Student: The target is a DUF4325 domain-containing protein from Enterobacteriaceae.

Target sequence: MSNVTIDFNKLVGATTKKLFAGRANGQEAYNYFNLKQFNTDGKDLIYILMPESIVVSSSYFLGMLEKIIPDYSKPSDFFKVTILDGEQYKEGMLSEFDRAVKRGLRKNAPLF

Starting nanobody: QVQLVESGGGLVQPGGRLRLSCAASGFTSLGGQAQWYRQSPGTERELVAAINVQFGYTDYGDSVKGRFTISRDNAKTTVYLEMNSLKPEDTATYYCSAHRSSQQYWGRGTQVTVSS

Predicted structure:
């Protein structure tokens, strides 16, 4: 069991890429960071590191985390294991992240 | 240099109350999560309470739910643990913890003793 780190600095590189958007692009990031290793039944943590210069949309976060979020019943359960590990985050980015988590939890609705 | 300092521990009778404080220095923020742990001799540290600093969500160990409350000061790098209805089994060294830069930082601990 090991913690996973989503370090956006590894995606930015030396270029001026500042916007991370799109659900499919988020799904590629899931694979890039090997997030299938995360064990929702264990004590593992998810660390998310984002430089101040980037913007990440809710659709990108959702694509990245949509296979993990549904294992949790409510936002507080997911936030117990997920650490936004930077110094400070803009209010807009925190709002995008919160929205993505809430959207991801709606996939837990019962099927008939 | 990052440093967490706990205070507010002491000796209290069963049913009593204490408030623990954890002051952070060298931090610009507590990062994403702050926690209280406790440990009795011969046991492993156990999570008592956690708070997501950015979103305010809290969580508690089963043995303290309804009796303990974790909180933080919005403008400070300070975390609190309000302990009510204390029991002898709450006797332990209480540690503050914070996650920052993919590392977990620990305070030195403060002793809480619940005894007649």
């Amino acid at each position: 069991m090991s913690n996973v780190t989503i370090d956006f600095n590894k995606l930015v590189g030396a270029t001026t890429k500042k916007l991370f958007a799109g659900r499919a692009n988020g799904q590629e990031a899931y694979n890039y960071f090997n997030l299938k290793q995360f064990n929702t039944d264990g004590k593992d943590l998810i660390y998310i590191l984002m430089p101040e210069s980037i913007v990440v949309s809710s659709s990108y976060f959702l694509g990245m985390l949509e296979k993990i979020i549904p294992d949790y019943s409510k936002p507080s359960d997911f936030f117990k294991v997920t650490i936004l590990d930077g110094e400070q985050y803009k209010e807009g980015m925190l709002s995008e992240f919160d929205r993505a988590v809430k959207r991801g939890l709606r996939k837990n609705a019962p099927l008939f | 240099q990052v440093q967490l300092v706990e205070s507010g521990g002491g000796l209290v009778q069963p049913g009593g109350r204490l408030r623990l404080s954890c002051a952070a220095s060298g931090f610009t923020s507590l990062g994403g999560q702050a926690q209280w742990y406790r440990q009795s001799p011969g046991t492993e540290r156990e999570l008592v309470a956690a708070i997501n600093v950015q979103f305010g969500y809290t969580d508690y160990g089963d043995s303290v739910k309804g009796r303990f409350t974790i909180s933080r000061d919005n403008a400070k790098t300070t975390v609190y643990l309000e302990m009510n209805s204390l029991k002898p089994e709450d006797t332990a060294t209480y540690y503050c913890s914070a996650h920052r830069s993919s590392q977990q930082y620990w305070g030195r601990g403060t002793q809480v003793t619940v005894s007649s």

Tutor: All the structures and binding effects we discuss are computed, not measured.

Student: Numbering sequentially along each chain, what does Q54H/H99R do to the nanobody?

Tutor: Predicted binding is improved, making this the best design so far. The starting nanobody has no reliable placement on the target, but this one settles. In CDR2, H54 lies against target L84, Y89 and L94 and hydrogen-bonds to the backbone of L84 and G86. In CDR3, R99 rests on target strand residues L45 and I83. Either mutation, or both, could be responsible.

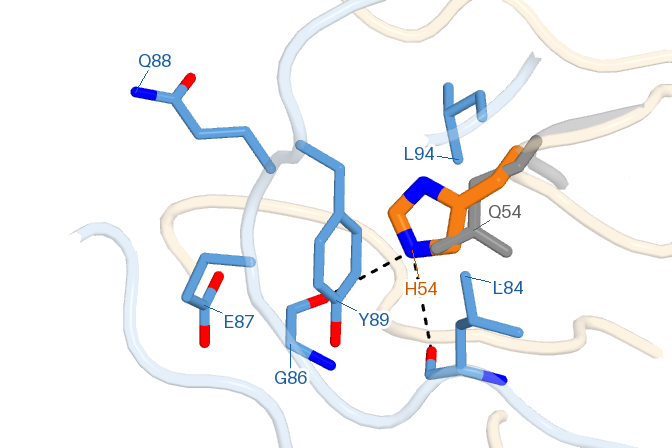
Q54H near target L84, G86, Y89 and L94, with the old side chain gray, the new one orange and target residues blue. In every panel, a dashed line is a polar contact in that particular model; the text counts only contacts that most of the models share.

Student: What comes of adding T58S/D59S/R100G?

Tutor: It ranks worse. Position 58 only grazes the target either way, but D59 loses its salt bridge to target K80, and R100 its bridge to target E87. Binder S29 also lets go of E87. Losing the charge pairs probably matters, and we drop these mutations.

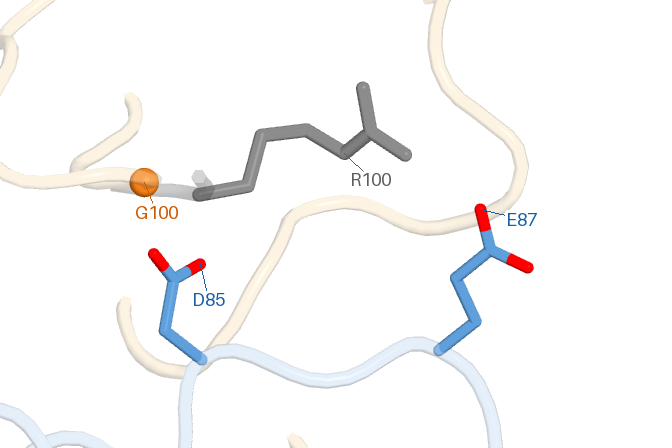
R100G beside target D85 and E87.

Student: And F55S/Y57F, in CDR2?

Tutor: That scores below the best design so far, with no dependable pose. F55 was nestled against target F79, L84, L94, F97 and D98, a largely hydrophobic patch that a small, polar serine would cover poorly. Y57F also removes the hydroxyl that can hydrogen-bond to target D98.

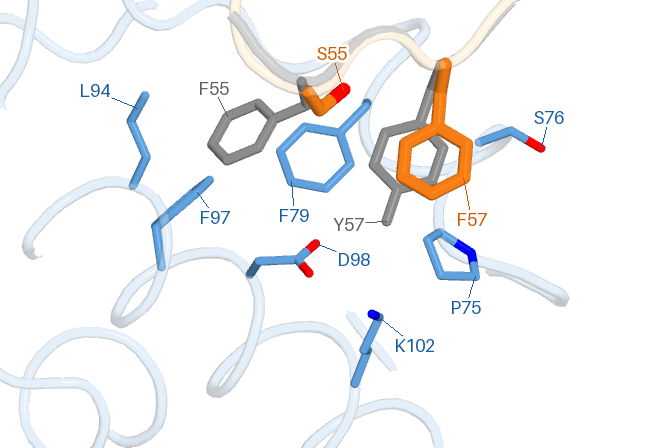
F55S/Y57F laid onto the earlier design's pose, near target F79, L94, F97 and D98.

Student: Suppose Y57F comes with CDR1 mutations instead, as S29R/G32F/Y57F?

Tutor: Predicted affinity is much lower, and the placement is uncertain. S29 was hydrogen-bonding to target E87, while G32 sat just off target I83 and L84, where a ring may not fit. Y57F has now appeared twice, but never alone, so its own cost is unknown.

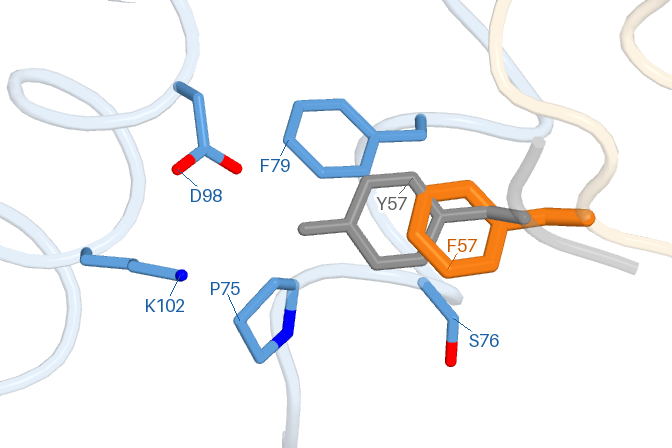
Y57F near target P75, S76, F79 and D98.

Student: How does T58Y/R100H fare?

Tutor: It ranks far worse and finds no convincing pose. T58 had hardly any contact to lose, though tyrosine adds bulk. Histidine is shorter than arginine and mostly uncharged, so it probably cannot replace R100's salt bridge to target E87.

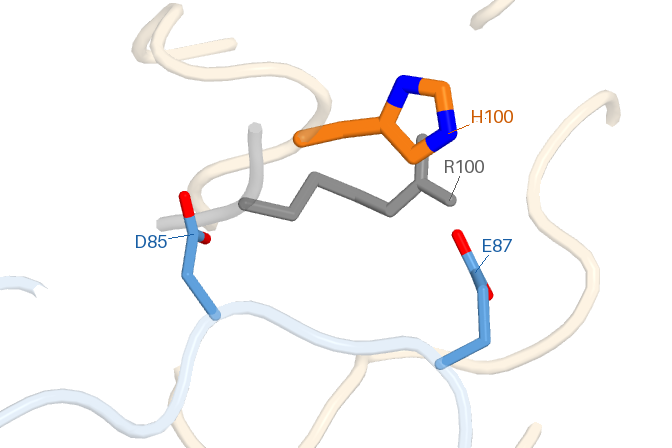
R100H laid onto the earlier design's pose, beside target D85 and E87.

Student: What about G31Y/N52R?

Tutor: Predicted binding is greatly reduced, with no trustworthy placement. G31 skimmed target L84 and G86, and N52 hydrogen-bonded to the backbone of target F79 and T82. Asparagine's short amide suits such close backbone contacts, and I suspect these sites leave little room for large replacements.

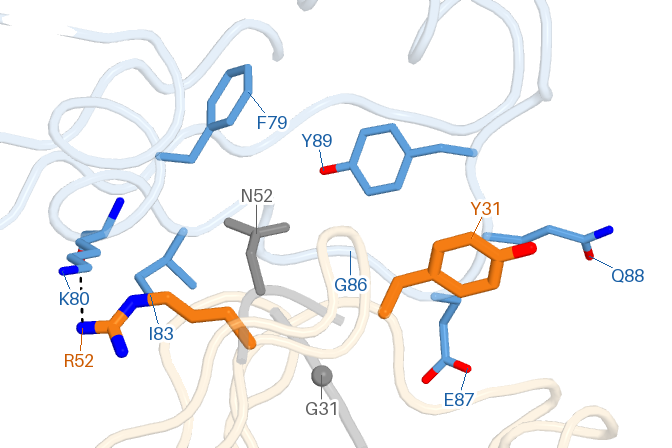
G31Y/N52R near target F79, K80, I83 and G86.

Student: Where does Y57R/R100F land?

Tutor: Far below the best design so far, without a settled pose. Y57's ring lay on target P75, S76 and F79, and arginine brings a charge to that surface. Phenylalanine at 100 cannot form a salt bridge with target E87. Both could contribute.

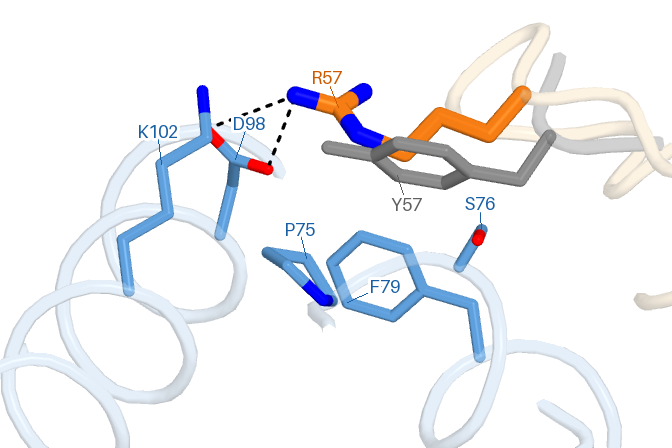
Y57R near target P75, S76, F79 and D98.

Student: What happens with F55M alone?

Tutor: Predicted affinity is much higher, and we carry M55 forward. Like the phenylalanine, it contacts target F79, L84, L94 and D98, though it misses F97 here. Binder Y57 gains packing on D98, while H54 loses its hydrogen bond to the L84 backbone and S29 its packing on target E87. These shifts hardly explain so large a gain. Perhaps a flexible hydrophobic chain fits the patch more comfortably than a rigid ring.

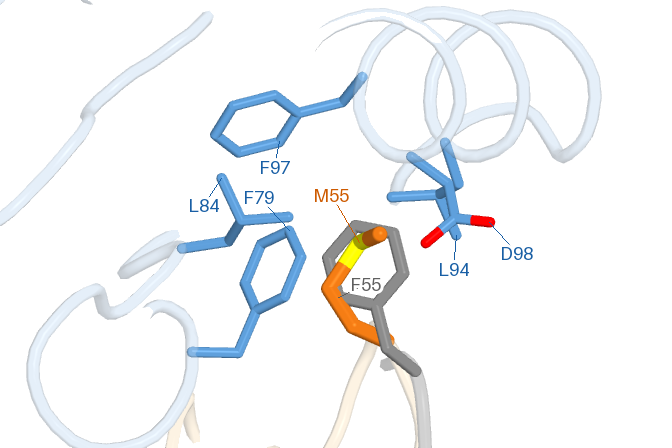
F55M among target F79, L84, L94, F97 and D98.

Student: The next step is L30F/A34S/Y57V. How does it compare?

Tutor: It ranks better and becomes the best design so far. F30 only brushes target E87, and position 34 has no lasting contact before or after. V57 gives up tyrosine's contacts with target P75 and D98 and sits on S76, F79 and K80, so the hydrogen bond to D98 appears dispensable. Elsewhere, Q33 trades a hydrogen bond to the target's K80 backbone for one to Y47, R99 gains packing on Y47, and N52 shifts its packing from target F79 to I83. No single mutation can take the credit.

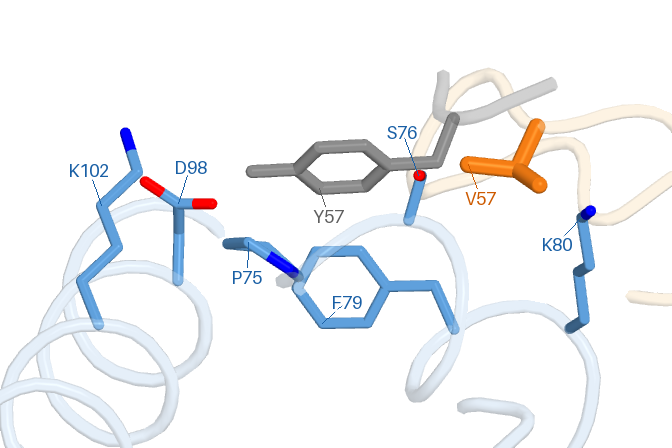
Y57V near target S76, F79, K80 and D98.

Student: On that background, what does H54Y/M55F/R100K do?

Tutor: It scores far below. Y54 still lies on target L84 and Y89, adds L94, and bonds to the backbone of E87 and Q88 instead of G86. K100 keeps the salt bridge to E87. However, S29 and Q33 lose their hydrogen bonds to target E87 and Y47. Restoring F55 also undoes a mutation that helped on its own, which may explain part of the drop.

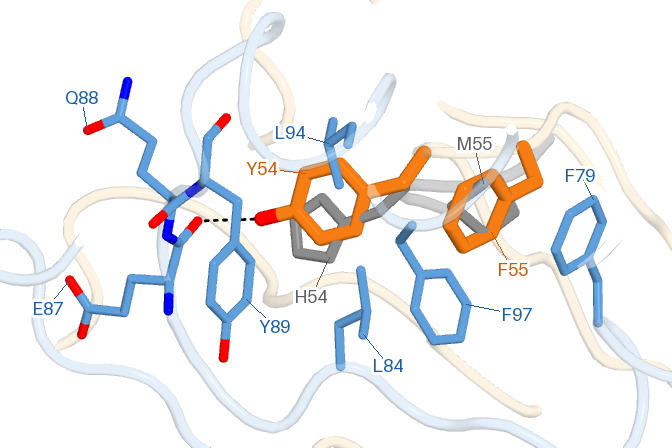
H54Y/M55F near target F79, L84, Y89, L94 and F97.

Student: And T58R/S102M?

Tutor: Predicted binding is sharply reduced. R58, like threonine, scarcely reaches target K80, though it brings a like charge nearby. M102 contacts target T5 and makes a backbone hydrogen bond to D85, which serine only grazed. Meanwhile R99 loses its packing on D85, and Q33 its bond to target Y47. The new contacts may come at the expense of better ones.

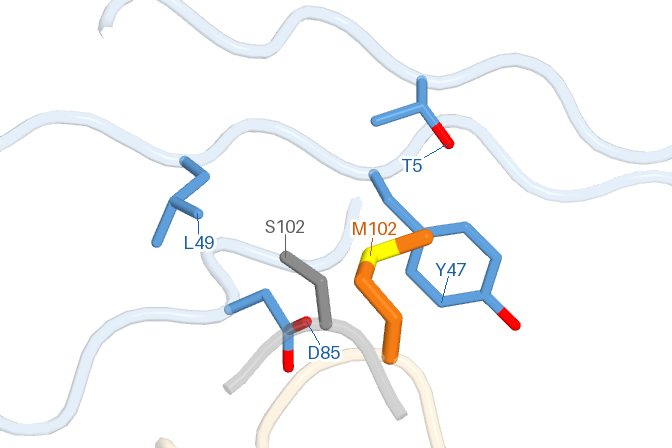
S102M near target T5, Y47, L49 and D85.

Student: What does Q33L change?

Tutor: Predicted binding is essentially unchanged, so Q33 stays. Leucine keeps the packing on target I83 but cannot hydrogen-bond to Y47, and binder R100 gains packing on target E87. This suggests the bond to Y47 is not essential, and its loss alone is unlikely to explain the previous drops.

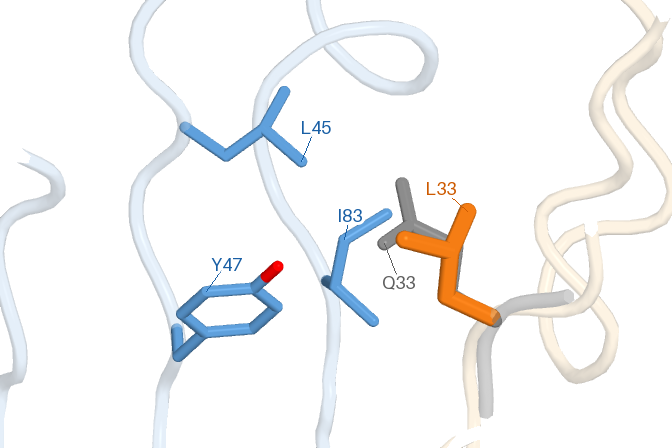
Q33L beside target L45, Y47 and I83.

Student: How about G32S/Q33I/H54Y?

Tutor: That ranks far worse, and its position on the target is unresolved. G32 lay along target residues I83 to G86, where even serine might crowd. Isoleucine at 33 branches close to the backbone, and tyrosine replaces the histidine that bonded to the target's G86 backbone. Their effects cannot be separated.

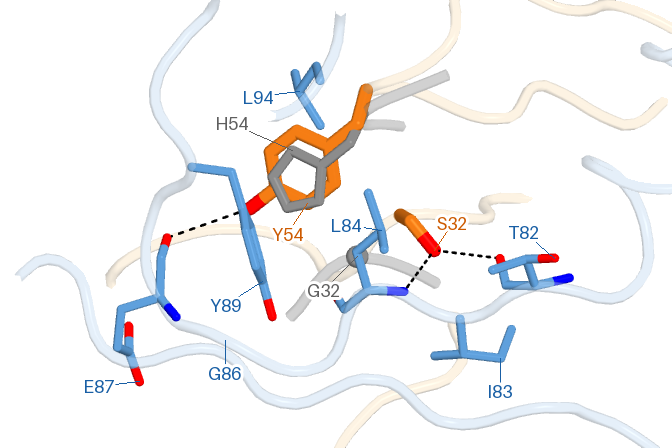
G32S/H54Y near target I83, L84, G86 and Y89.

Student: What is the effect of R99N?

Tutor: Predicted affinity is much lower, and no reliable pose remains. By this stage R99 lies on target Y47 and D85 and forms a salt bridge with D85. Asparagine has neither the reach nor the charge. This lone mutation is good evidence that the arginine anchors the modelled complex.

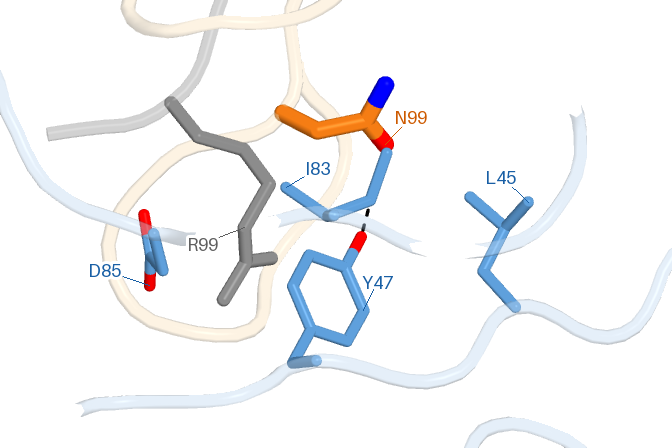
R99N near target L45, Y47, I83 and D85.

Student: And if we take G32S/R99P?

Tutor: It scores far below the best design so far, again with no clear placement. Proline cannot pair with target D85, and it constrains the base of CDR3. Losing R99 may be enough by itself, so we learn little about G32S.

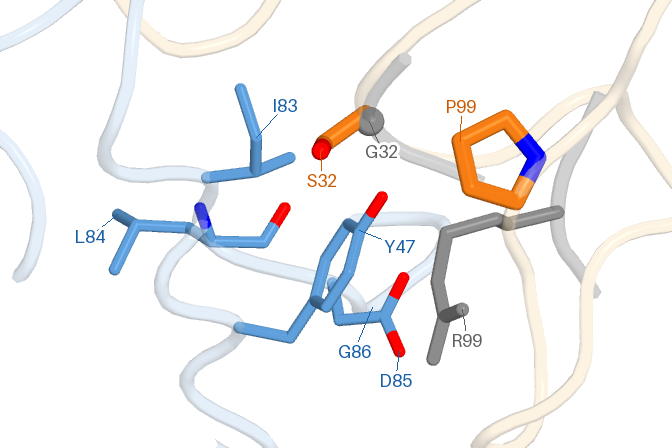
G32S/R99P laid onto the earlier design's pose, near target Y47, I83 and D85.

Student: Back in CDR1, what about Q33F?

Tutor: It ranks worse. The ring keeps contact with target I83 and adds L45, while the hydrogen bond to Y47 disappears. Leucine lost that bond without penalty, so the ring's bulk or shape is the likelier problem.

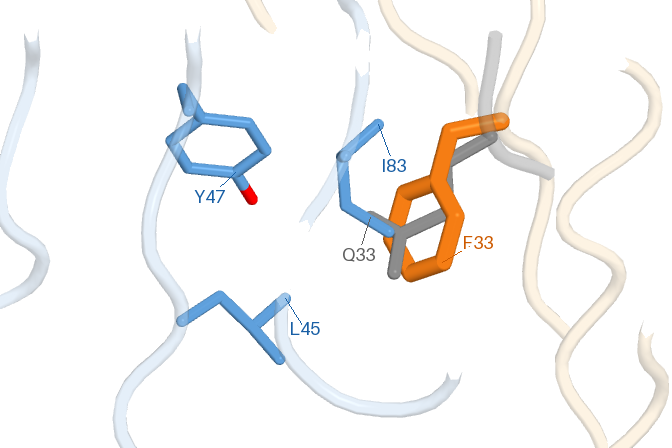
Q33F beside target L45, Y47 and I83.

Student: What does Q35P do?

Tutor: Predicted binding is reduced. Q35 only brushed target L45, and proline makes no steady contact. Binder H54 gains packing on target L94, and Q33 loses its bond to Y47. These changes explain little; proline may instead distort the strand supporting CDR1.

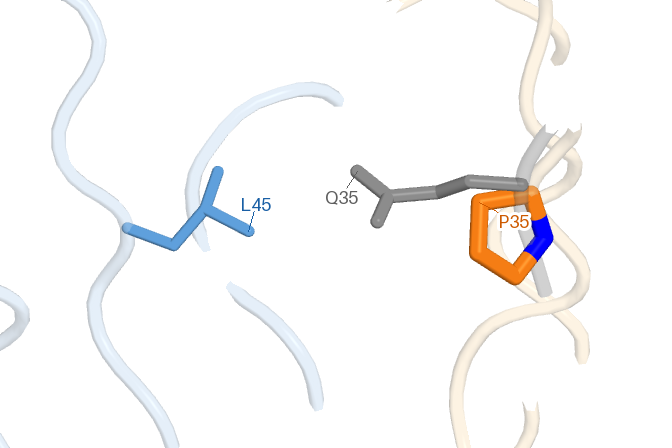
Q35P near target L45.

Student: How does R100M/S102I compare?

Tutor: It ranks far worse, with no credible pose. Methionine is long but uncharged, so R100's salt bridge to target E87 cannot survive. Isoleucine adds hydrophobic bulk where S102 lightly touched target L49 and D85. Either could hurt.

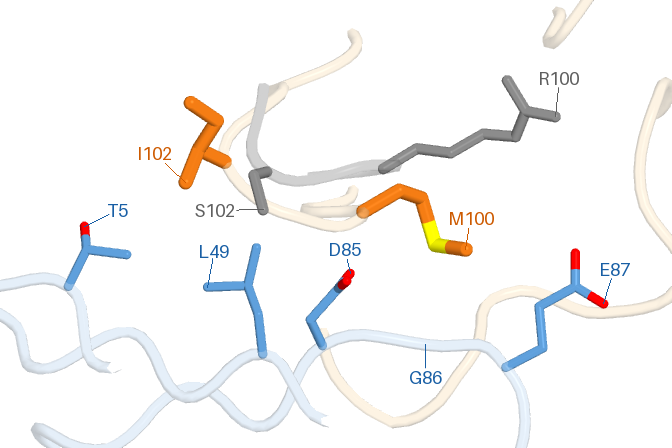
R100M/S102I near target L49, D85 and E87.

Student: Which design is best overall?

Tutor: The one carrying L30F/A34S/Q54H/F55M/Y57V/H99R. It ranks far better than the start and has a confidently predicted interface.

Final nanobody: QVQLVESGGGLVQPGGRLRLSCAASGFTSFGGQSQWYRQSPGTERELVAAINVHMGVTDYGDSVKGRFTISRDNAKTTVYLEMNSLKPEDTATYYCSARRSSQQYWGRGTQVTVSS

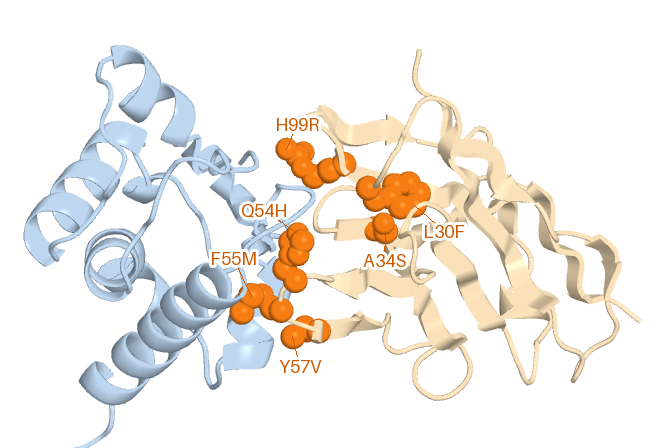
The whole final complex, with the target pale blue, the binder pale orange and side chains that differ from the start as orange spheres.

Student: So what does this target want from a binder?

Tutor: The predictions favor a hydrophobic CDR2 contact flanked by charge pairs. At binder position 55, flexible methionine is preferred to phenylalanine against target F79, F97 and D98. Beside it, compact V57 covers target S76, F79 and K80, while H54 lies on L84 and Y89 and bonds to the G86 backbone. Short, polar N52 and S29 hydrogen-bond to the target's F79 and T82 backbone and to E87, respectively.

For charge, they favor R99 facing target D85, R100 facing E87 and D59 facing K80. Only R99's importance shows in isolation, though every variant replacing R100 ranks worse. Position 33 accepts glutamine or leucine against target I83.

They disfavor phenylalanine at 33, proline at 35 and losing R99. More tentatively, since those mutations come in combinations, they disfavor larger side chains at 31, 32, 52, 58 and 102, tyrosine at 54 and serine at 55.